# Nanobody mutations against a Thermus nucleotidyl transferase domain

The target was a polymerase nucleotidyl transferase domain-containing protein from Thermus.

Target sequence: MGNQHHRVDHTSQLESWLGYTADVEVLAPYLEEAVRRLRKALDLEAVYLFGSHARGTADARSDLDLLVVARTHLPPLKRIGLVLELLKDAPWPVEALVLTPEELVERQELPFLRGILKEAVRLFERGKKAP

Starting nanobody, numbered sequentially along the chain: QVQLQESGGGVVGPGGSLRLACAFSGRTDGIVALAWFRQTPGEERDFVAAIKWNGDSTSYGDFVEGRFTITRDNAKNTVNLQMNFLKPEDTADYYCAAAKRFGNRVYFLYWGQGTQVTVSS

This is the structural model for those sequences.
Amino acid sequence: MGNQHHRVDHTSQLESWLGYTADVEVLAPYLEEAVRRLRKALDLEAVYLFGSHARGTADARSDLDLLVVARTHLPPLKRIGLVLELLKDAPWPVEALVLTPEELVERQELPFLRGILKEAVRLFERGKKAP
Amino acid sequence: QVQLQESGGGVVGPGGSLRLACAFSGRTDGIVALAWFRQTPGEERDFVAAIKWNGDSTSYGDFVEGRFTITRDNAKNTVNLQMNFLKPEDTADYYCAAAKRFGNRVYFLYWGQGTQVTVSS
Repeated sequence: MGNQHHRVDHTSQLESWLGYTADVEVLAPYLEEAVRRLRKALDLEAVYLFGSHARGTADARSDLDLLVVARTHLPPLKRIGLVLELLKDAPWPVEALVLTPEELVERQELPFLRGILKEAVRLFERGKKAP
Repeated sequence: QVQLQESGGGVVGPGGSLRLACAFSGRTDGIVALAWFRQTPGEERDFVAAIKWNGDSTSYGDFVEGRFTITRDNAKNTVNLQMNFLKPEDTADYYCAAAKRFGNRVYFLYWGQGTQVTVSS
């Protein structure tokens, strides 16, 4: 009976005062916002979450690890810079790997990318329903 | 990214007072509110008090019953929680949090490490 809720039971006053629904669990909603920003800024093919957040082993200090697949003419360092600037308000340190679809196909068998793709959680793919 | 650090926790007897401070620094663009939450081991975080980032509007959890006051000190870059008439059930870790809005929802993205308040006889 006690504290069976995953949300604070007293949030109705907070929500009425804010004028919006309020959340203290922010990973999924932030990821939705991140995808929205990336789709707006890039010709986005896919976004995946990997690392400890994807495995369910993250703590408060864990990086937010993203694999971004986009059609772009930007050089690799500029791609990473763009993603990090778009996500500078993240409450976790952000790590981003940004590949074109062709680069992903070319490199997917490299040990590092095989590891990423094995654990990846799909956040967005062009032509597929949101997870 | 805003950083938050709480201070002012401690041990007091029932009926006592404490003043908590939340120092904020770093990037504050887009912050819509700062708030205090509290948590006891094994339980969800409870809303205590909030103040709008732009203005003096405040809100309190029902259990506060006029005993706590949230204020902002712009000179010190702190948000303070004056707690009076403390009861044993106020014993908890107290967390400062800052919120941003995305779309039609508000998210408490940024949290301090917490400061313990213990009310015991």

No experiments stand behind the structures or binding outcomes described here; all are predictions.

## CDR2 and the target's W17

The first step was K52W, in the binder's CDR2, and the variant was predicted to bind far more weakly than the starting design. K52 had rested against W17 and L18, on a target helix. With tryptophan there, no reliable complex could be modelled. A lysine can lay its slender chain along an aromatic ring while keeping its charge in water, and the rigid, bulky indole probably could not fit that space. K52 was kept.

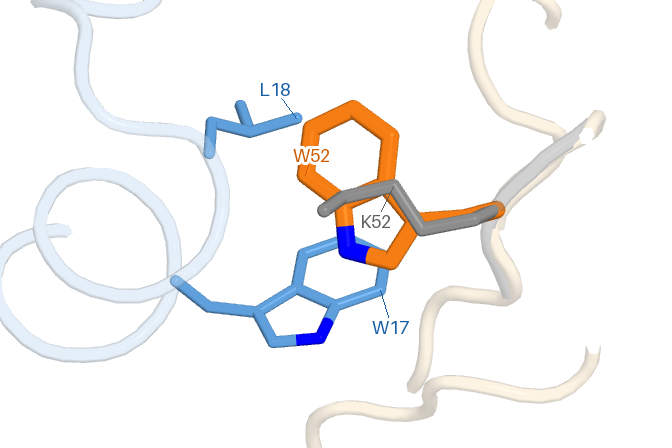
K52W laid onto the earlier design's pose beside target W17 and L18, with the old side chain gray, the new one orange and target residues blue. Only one of the repeated predictions is pictured each time, with dashes for its possible hydrogen bonds; the discussion ignores those that don't recur across predictions.

T58L, also in CDR2, likely left complex formation unaffected. The binder's T58 hydrogen-bonded to target W17 through its backbone, and leucine did the same, which may be why the side chain mattered little. Framework residue F37 gained a contact with target L14 to no clear benefit, and the starting design remained the best so far.

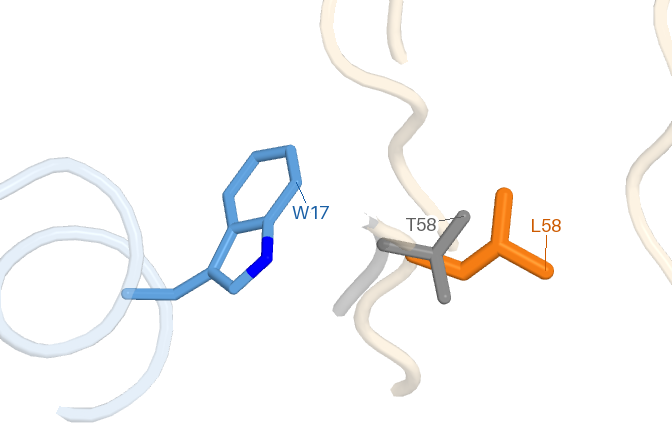
T58L beside target W17.

## CDR3 along the target loop from Y20 to V24

For R101M, the computed result was tighter binding to the target. The binder's R101 had both leaned on target Y20 and hydrogen-bonded to it, whereas methionine kept only the packing. Elsewhere in the binder, D62 gained a backbone hydrogen bond to target Q13, F102 reached P29, and K52 lost touch with L18. The hydrogen bond to Y20 was apparently dispensable, perhaps because methionine can cover a ring without pulling a charge out of water. This variant became the best design so far.

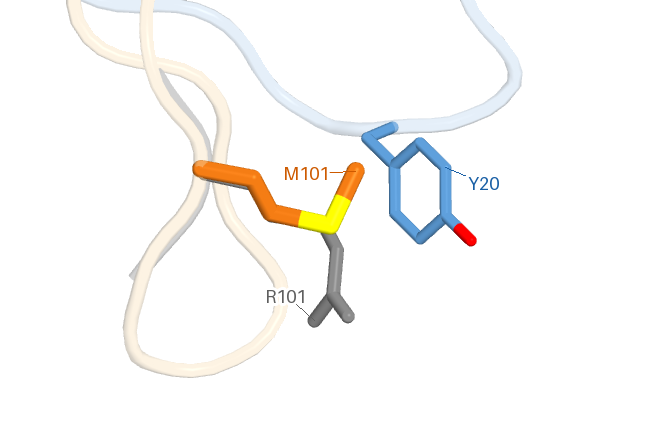
R101M beside target Y20.

Added to that design, N104R gave a variant that may well bind the target less tightly. The binder's N104 only grazed Y20, and arginine did little more, brushing Y20 and T21. Meanwhile, binder F102 lost its contact with target P29, and binder Y107 came away from V26. The longer side chain seemed to unsettle CDR3 while offering little in return, so it was dropped.

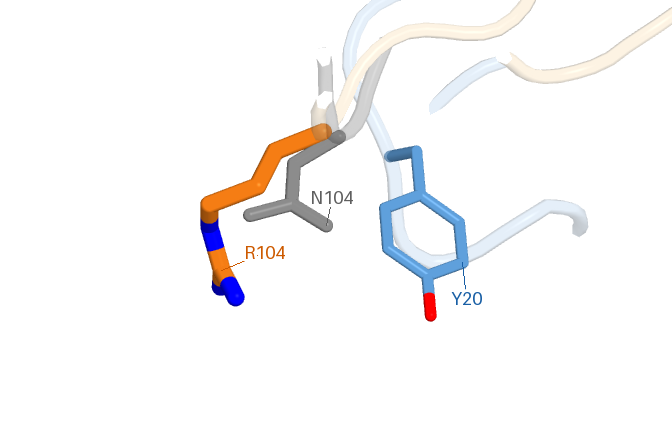
N104R beside target Y20.

V106M left the nanobody a much weaker binder in the prediction. V106 had nestled against target L18, Y20 and A22, while its backbone hydrogen-bonded to the backbones of T21 and D23. The methionine variant yielded no trustworthy complex. Valine is compact and favors an extended backbone, so a longer side chain plausibly crowded the site and disturbed that pairing. Valine stayed.

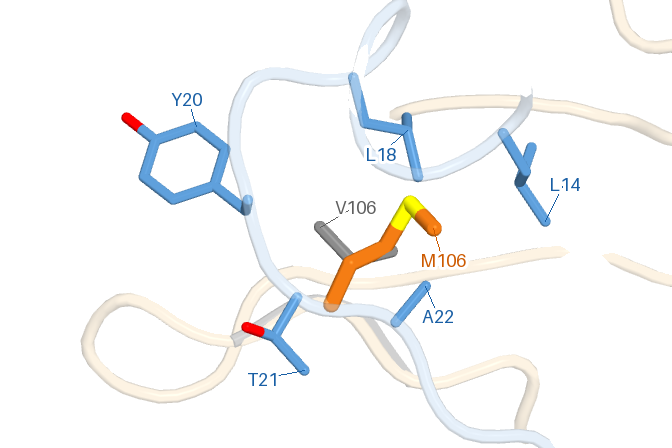
V106M laid onto the earlier design's pose, with target L14, L18, Y20, T21 and A22.

Carrying N104V, the binder was predicted to be severely impaired relative to the best design so far. No convincing binding arrangement emerged, which asparagine's faint contact with Y20 could not explain. Since arginine had also done harm, N104 may serve mainly to shape the loop. It follows a glycine in CDR3, and asparagine tolerates turn geometries that suit arginine less well and branched valine poorly. N104 was retained.

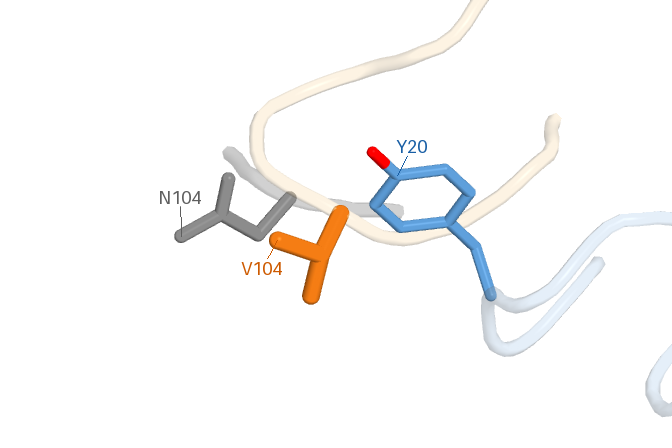
N104V laid onto the earlier design's pose beside target Y20.

As a variant of the best design so far, F108E was expected to be a far weaker binder. The binder's F108 lay against target L14 and V24, and its backbone paired with that of D23. With glutamate, the nanobody could not be placed reliably on the target. The mutation probably removed a hydrophobic anchor while putting a negative charge among nonpolar side chains and near the acidic D23. It was discarded.

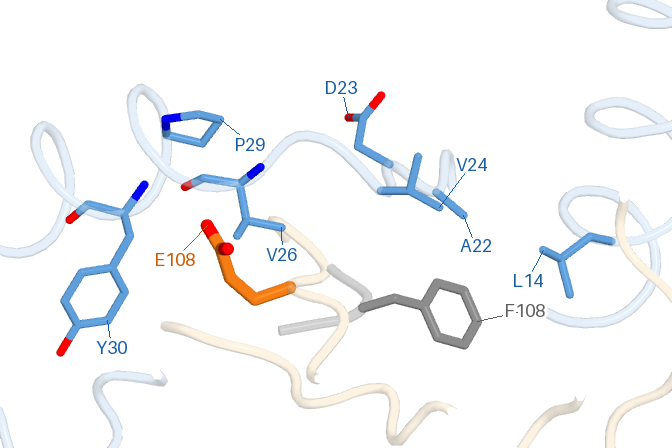
F108E laid onto the earlier design's pose, with target L14, A22, D23, V24, V26, P29 and Y30.

## CDR3 beside the target's V26 and P29

L109F likely disfavored complex formation, and strongly. The binder's L109 had bridged V26, on a target helix, and P91, on a loop. Phenylalanine preserved the hydrophobic character, yet the modelling found no dependable complex. A reasonable inference is that the gap suited leucine's shape and could not take a wider, flat ring. Leucine was kept.

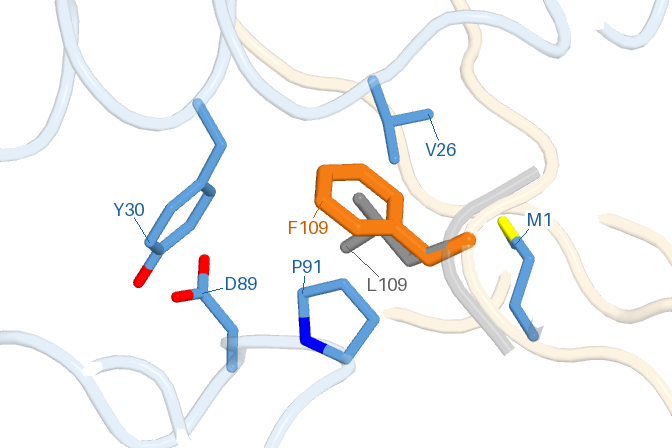
L109F with target M1, V26, Y30, D89 and P91.

The calculation for Y107V pointed to tighter binding. The binder's Y107 had spread across target D23, V26 and P29, while valine touched only P29. Its neighbors rearranged: L109 traded V26 for target Y30, F102 left P29, and V106 left A22. Binder K100 also came near target R37, a like charge.

The contacts alone did not explain the gain, although a smaller side chain may have let CDR3 settle more comfortably against the helix. Y107V joined R101M in the best design so far.

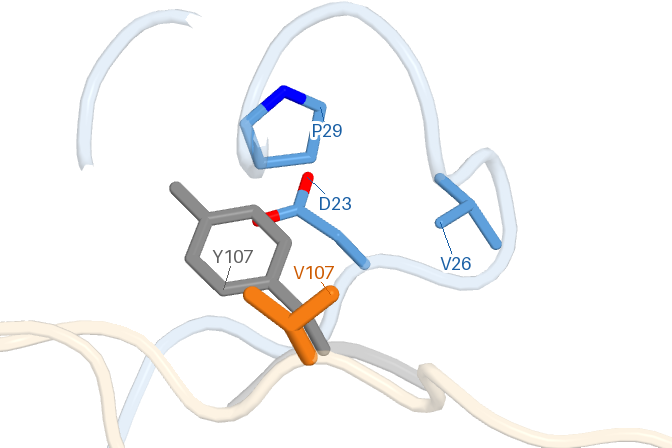
Y107V with target D23, V26 and P29.

## The polar contact at W17

On that updated design, S57I produced a variant that may well bind far less tightly. In the binder's CDR2, S57 both touched target W17 and hydrogen-bonded to it. Isoleucine kept the packing but, lacking a hydroxyl, lost the bond. Binder Q1 and Y110 also stopped packing against target P91, suggesting a shift across the interface. A small polar side chain seemed to suit this spot, though the lost bond and the added bulk could not be told apart. Serine stayed.

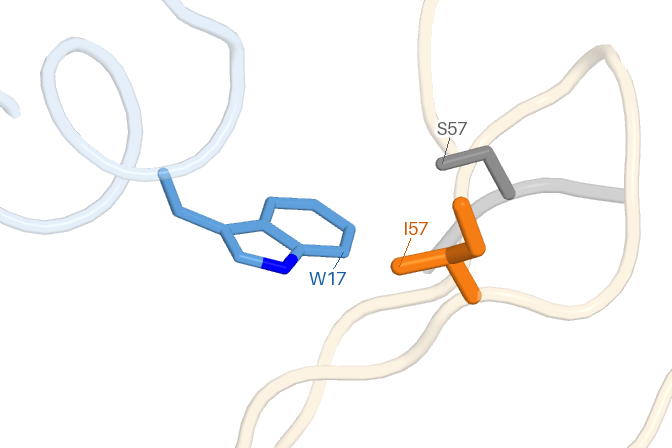
S57I beside target W17.

## CDR3 facing Y30, E33 and the D89 loop

F102Y was modelled as leaving the nanobody a much weaker binder. Like the phenylalanine it replaced in CDR3, tyrosine lay against target Y30 and E33. It also formed a hydrogen bond to D89, and binder K100 no longer sat close to target R37. Both changes looked helpful, so the contacts did not account for the loss. One possibility is that the hydroxyl cost more to strip of water than its new bond repaid. F102 was retained.

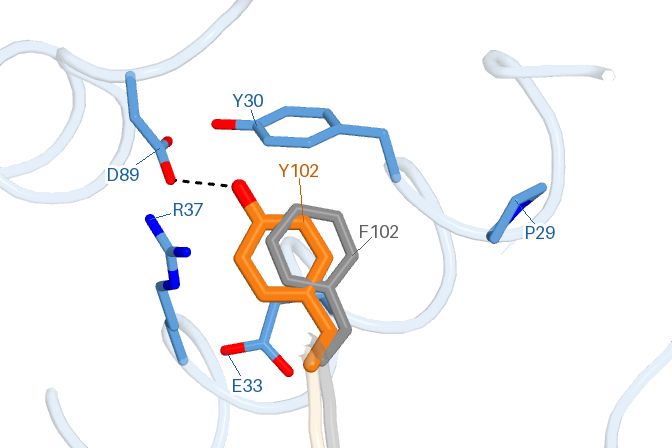
F102Y with target P29, Y30, E33, R37 and D89.

With Y110K, the binder's predicted binding was greatly impaired compared with the best design so far. Binder Y110 had covered target D89 and P91 and hydrogen-bonded to the backbone of D89. Although lysine might seem a natural partner for an aspartate, no credible complex was obtained. This loop probably needed the broad ring and well-placed polar group of tyrosine more than another positive charge, especially as binder K100 already paired with D89. Tyrosine stayed.

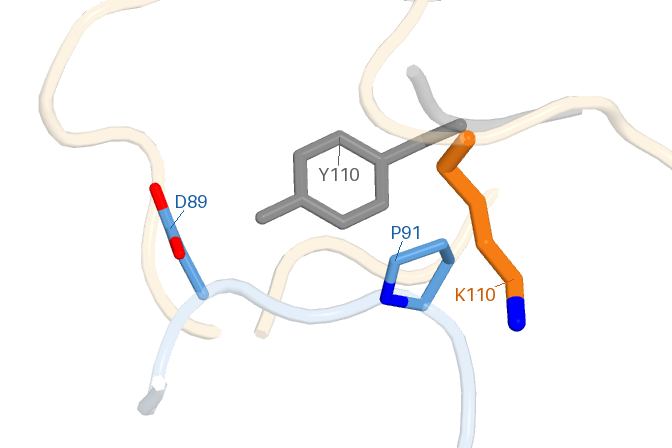
Y110K laid onto the earlier design's pose beside target D89 and P91.

## The edge of the W17 patch

I51L, in CDR2, was predicted to bind about as effectively as the best design so far. Isoleucine and leucine alike only skimmed target W17, and binder Q1 lost its contact with P91 without evident cost. A swap between similar hydrophobic residues at the margin presumably changed little that the target could sense. It was not carried forward.

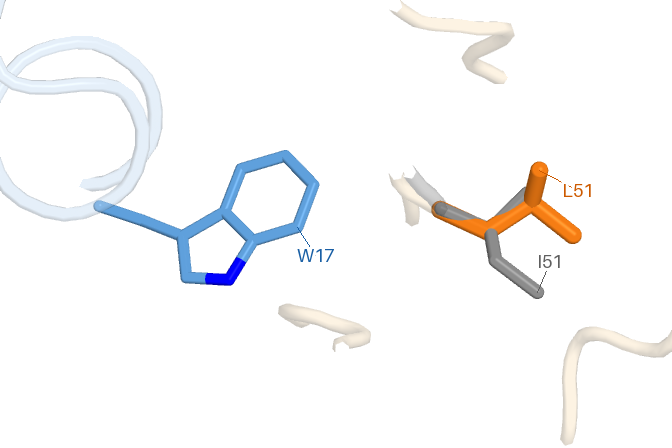
I51L beside target W17.

## The phenylalanines of CDR3

F102M likely disfavored complex formation by a wide margin. The binder's ring had rested on target Y30 and E33, and with methionine no well-defined complex was found. Read alongside F102Y, this suggested that the site needs a flat aromatic surface without a polar tip, which a flexible hydrophobic chain cannot supply. The mutation was set aside.

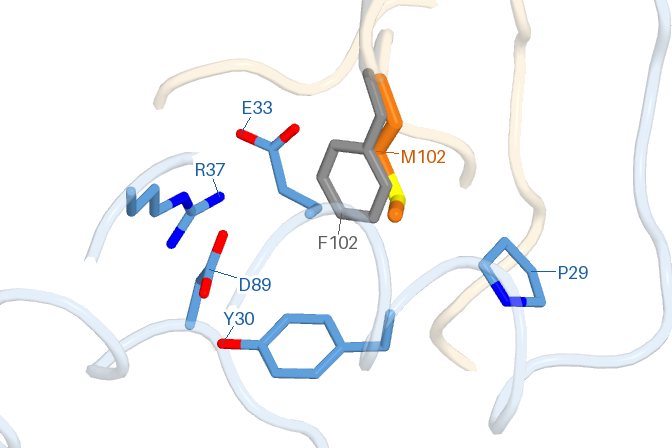
F102M laid onto the earlier design's pose, with target P29, Y30, E33, R37 and D89.

For F108Y, the computed binding was far weaker. In the best design so far, binder F108 sat against target L14 and kept its backbone pairing with D23, but the tyrosine variant had no reliable bound position. Glutamate and tyrosine both brought polar atoms here, so the site may have no room or partner for them, even on an aromatic ring. Phenylalanine was kept.

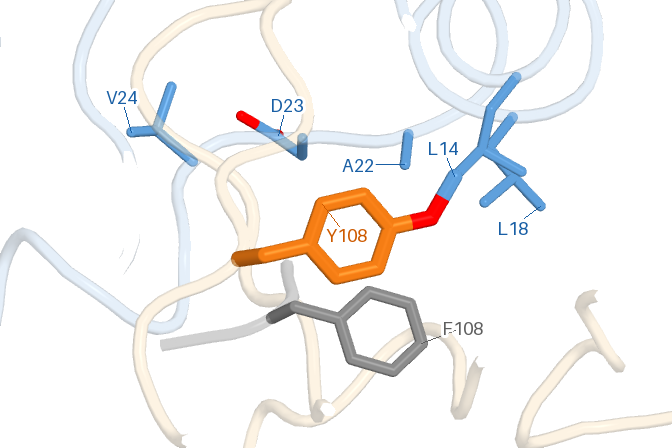
F108Y with target L14, L18, A22, D23 and V24.

## What the target wants from a binder

The best design overall carried R101M and Y107V. It was predicted to bind far better than the starting nanobody, though its modelled interface was only moderately certain.

Final sequence: QVQLQESGGGVVGPGGSLRLACAFSGRTDGIVALAWFRQTPGEERDFVAAIKWNGDSTSYGDFVEGRFTITRDNAKNTVNLQMNFLKPEDTADYYCAAAKMFGNRVVFLYWGQGTQVTVSS

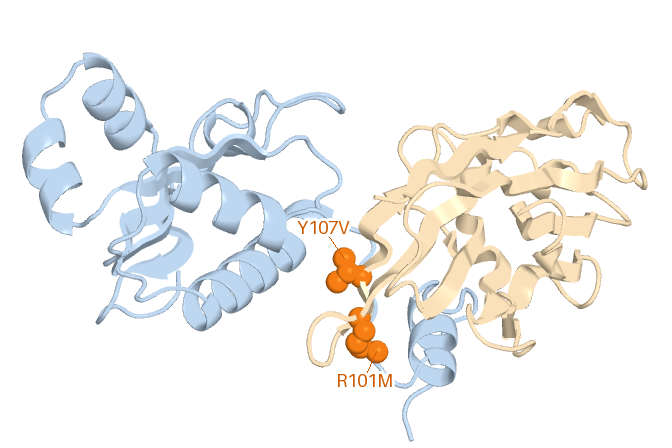
The whole final complex, with the target pale blue, the binder pale orange and the side chains that differ from the start as orange spheres.

The predictions favor a CDR3 that pairs its backbone with target T21 and D23, using a compact valine at binder position 106 and phenylalanine at 108, against target L14. They also favor binder F102 on target Y30 and E33, L109 between Y30 and P91, and Y110 on D89 and P91. Uncharged, nonpolar side chains were preferred to the originals at the two CDR3 positions facing target Y20 and P29: methionine at 101 and the small valine at 107. Binder N104 appears worth keeping, perhaps for loop shape, and the untested K100 and R105 supply salt bridges to target D89 and D23.

Around target W17, the predictions favor the binder's slender K52 and small, hydrogen-bonding S57, while positions 51 and 58 accepted leucine without benefit. They argue against extra bulk at binder positions 52, 57, 106 and 109, polar groups at 102 and 108, and loss of the aromatic ring at 102, 108 or 110.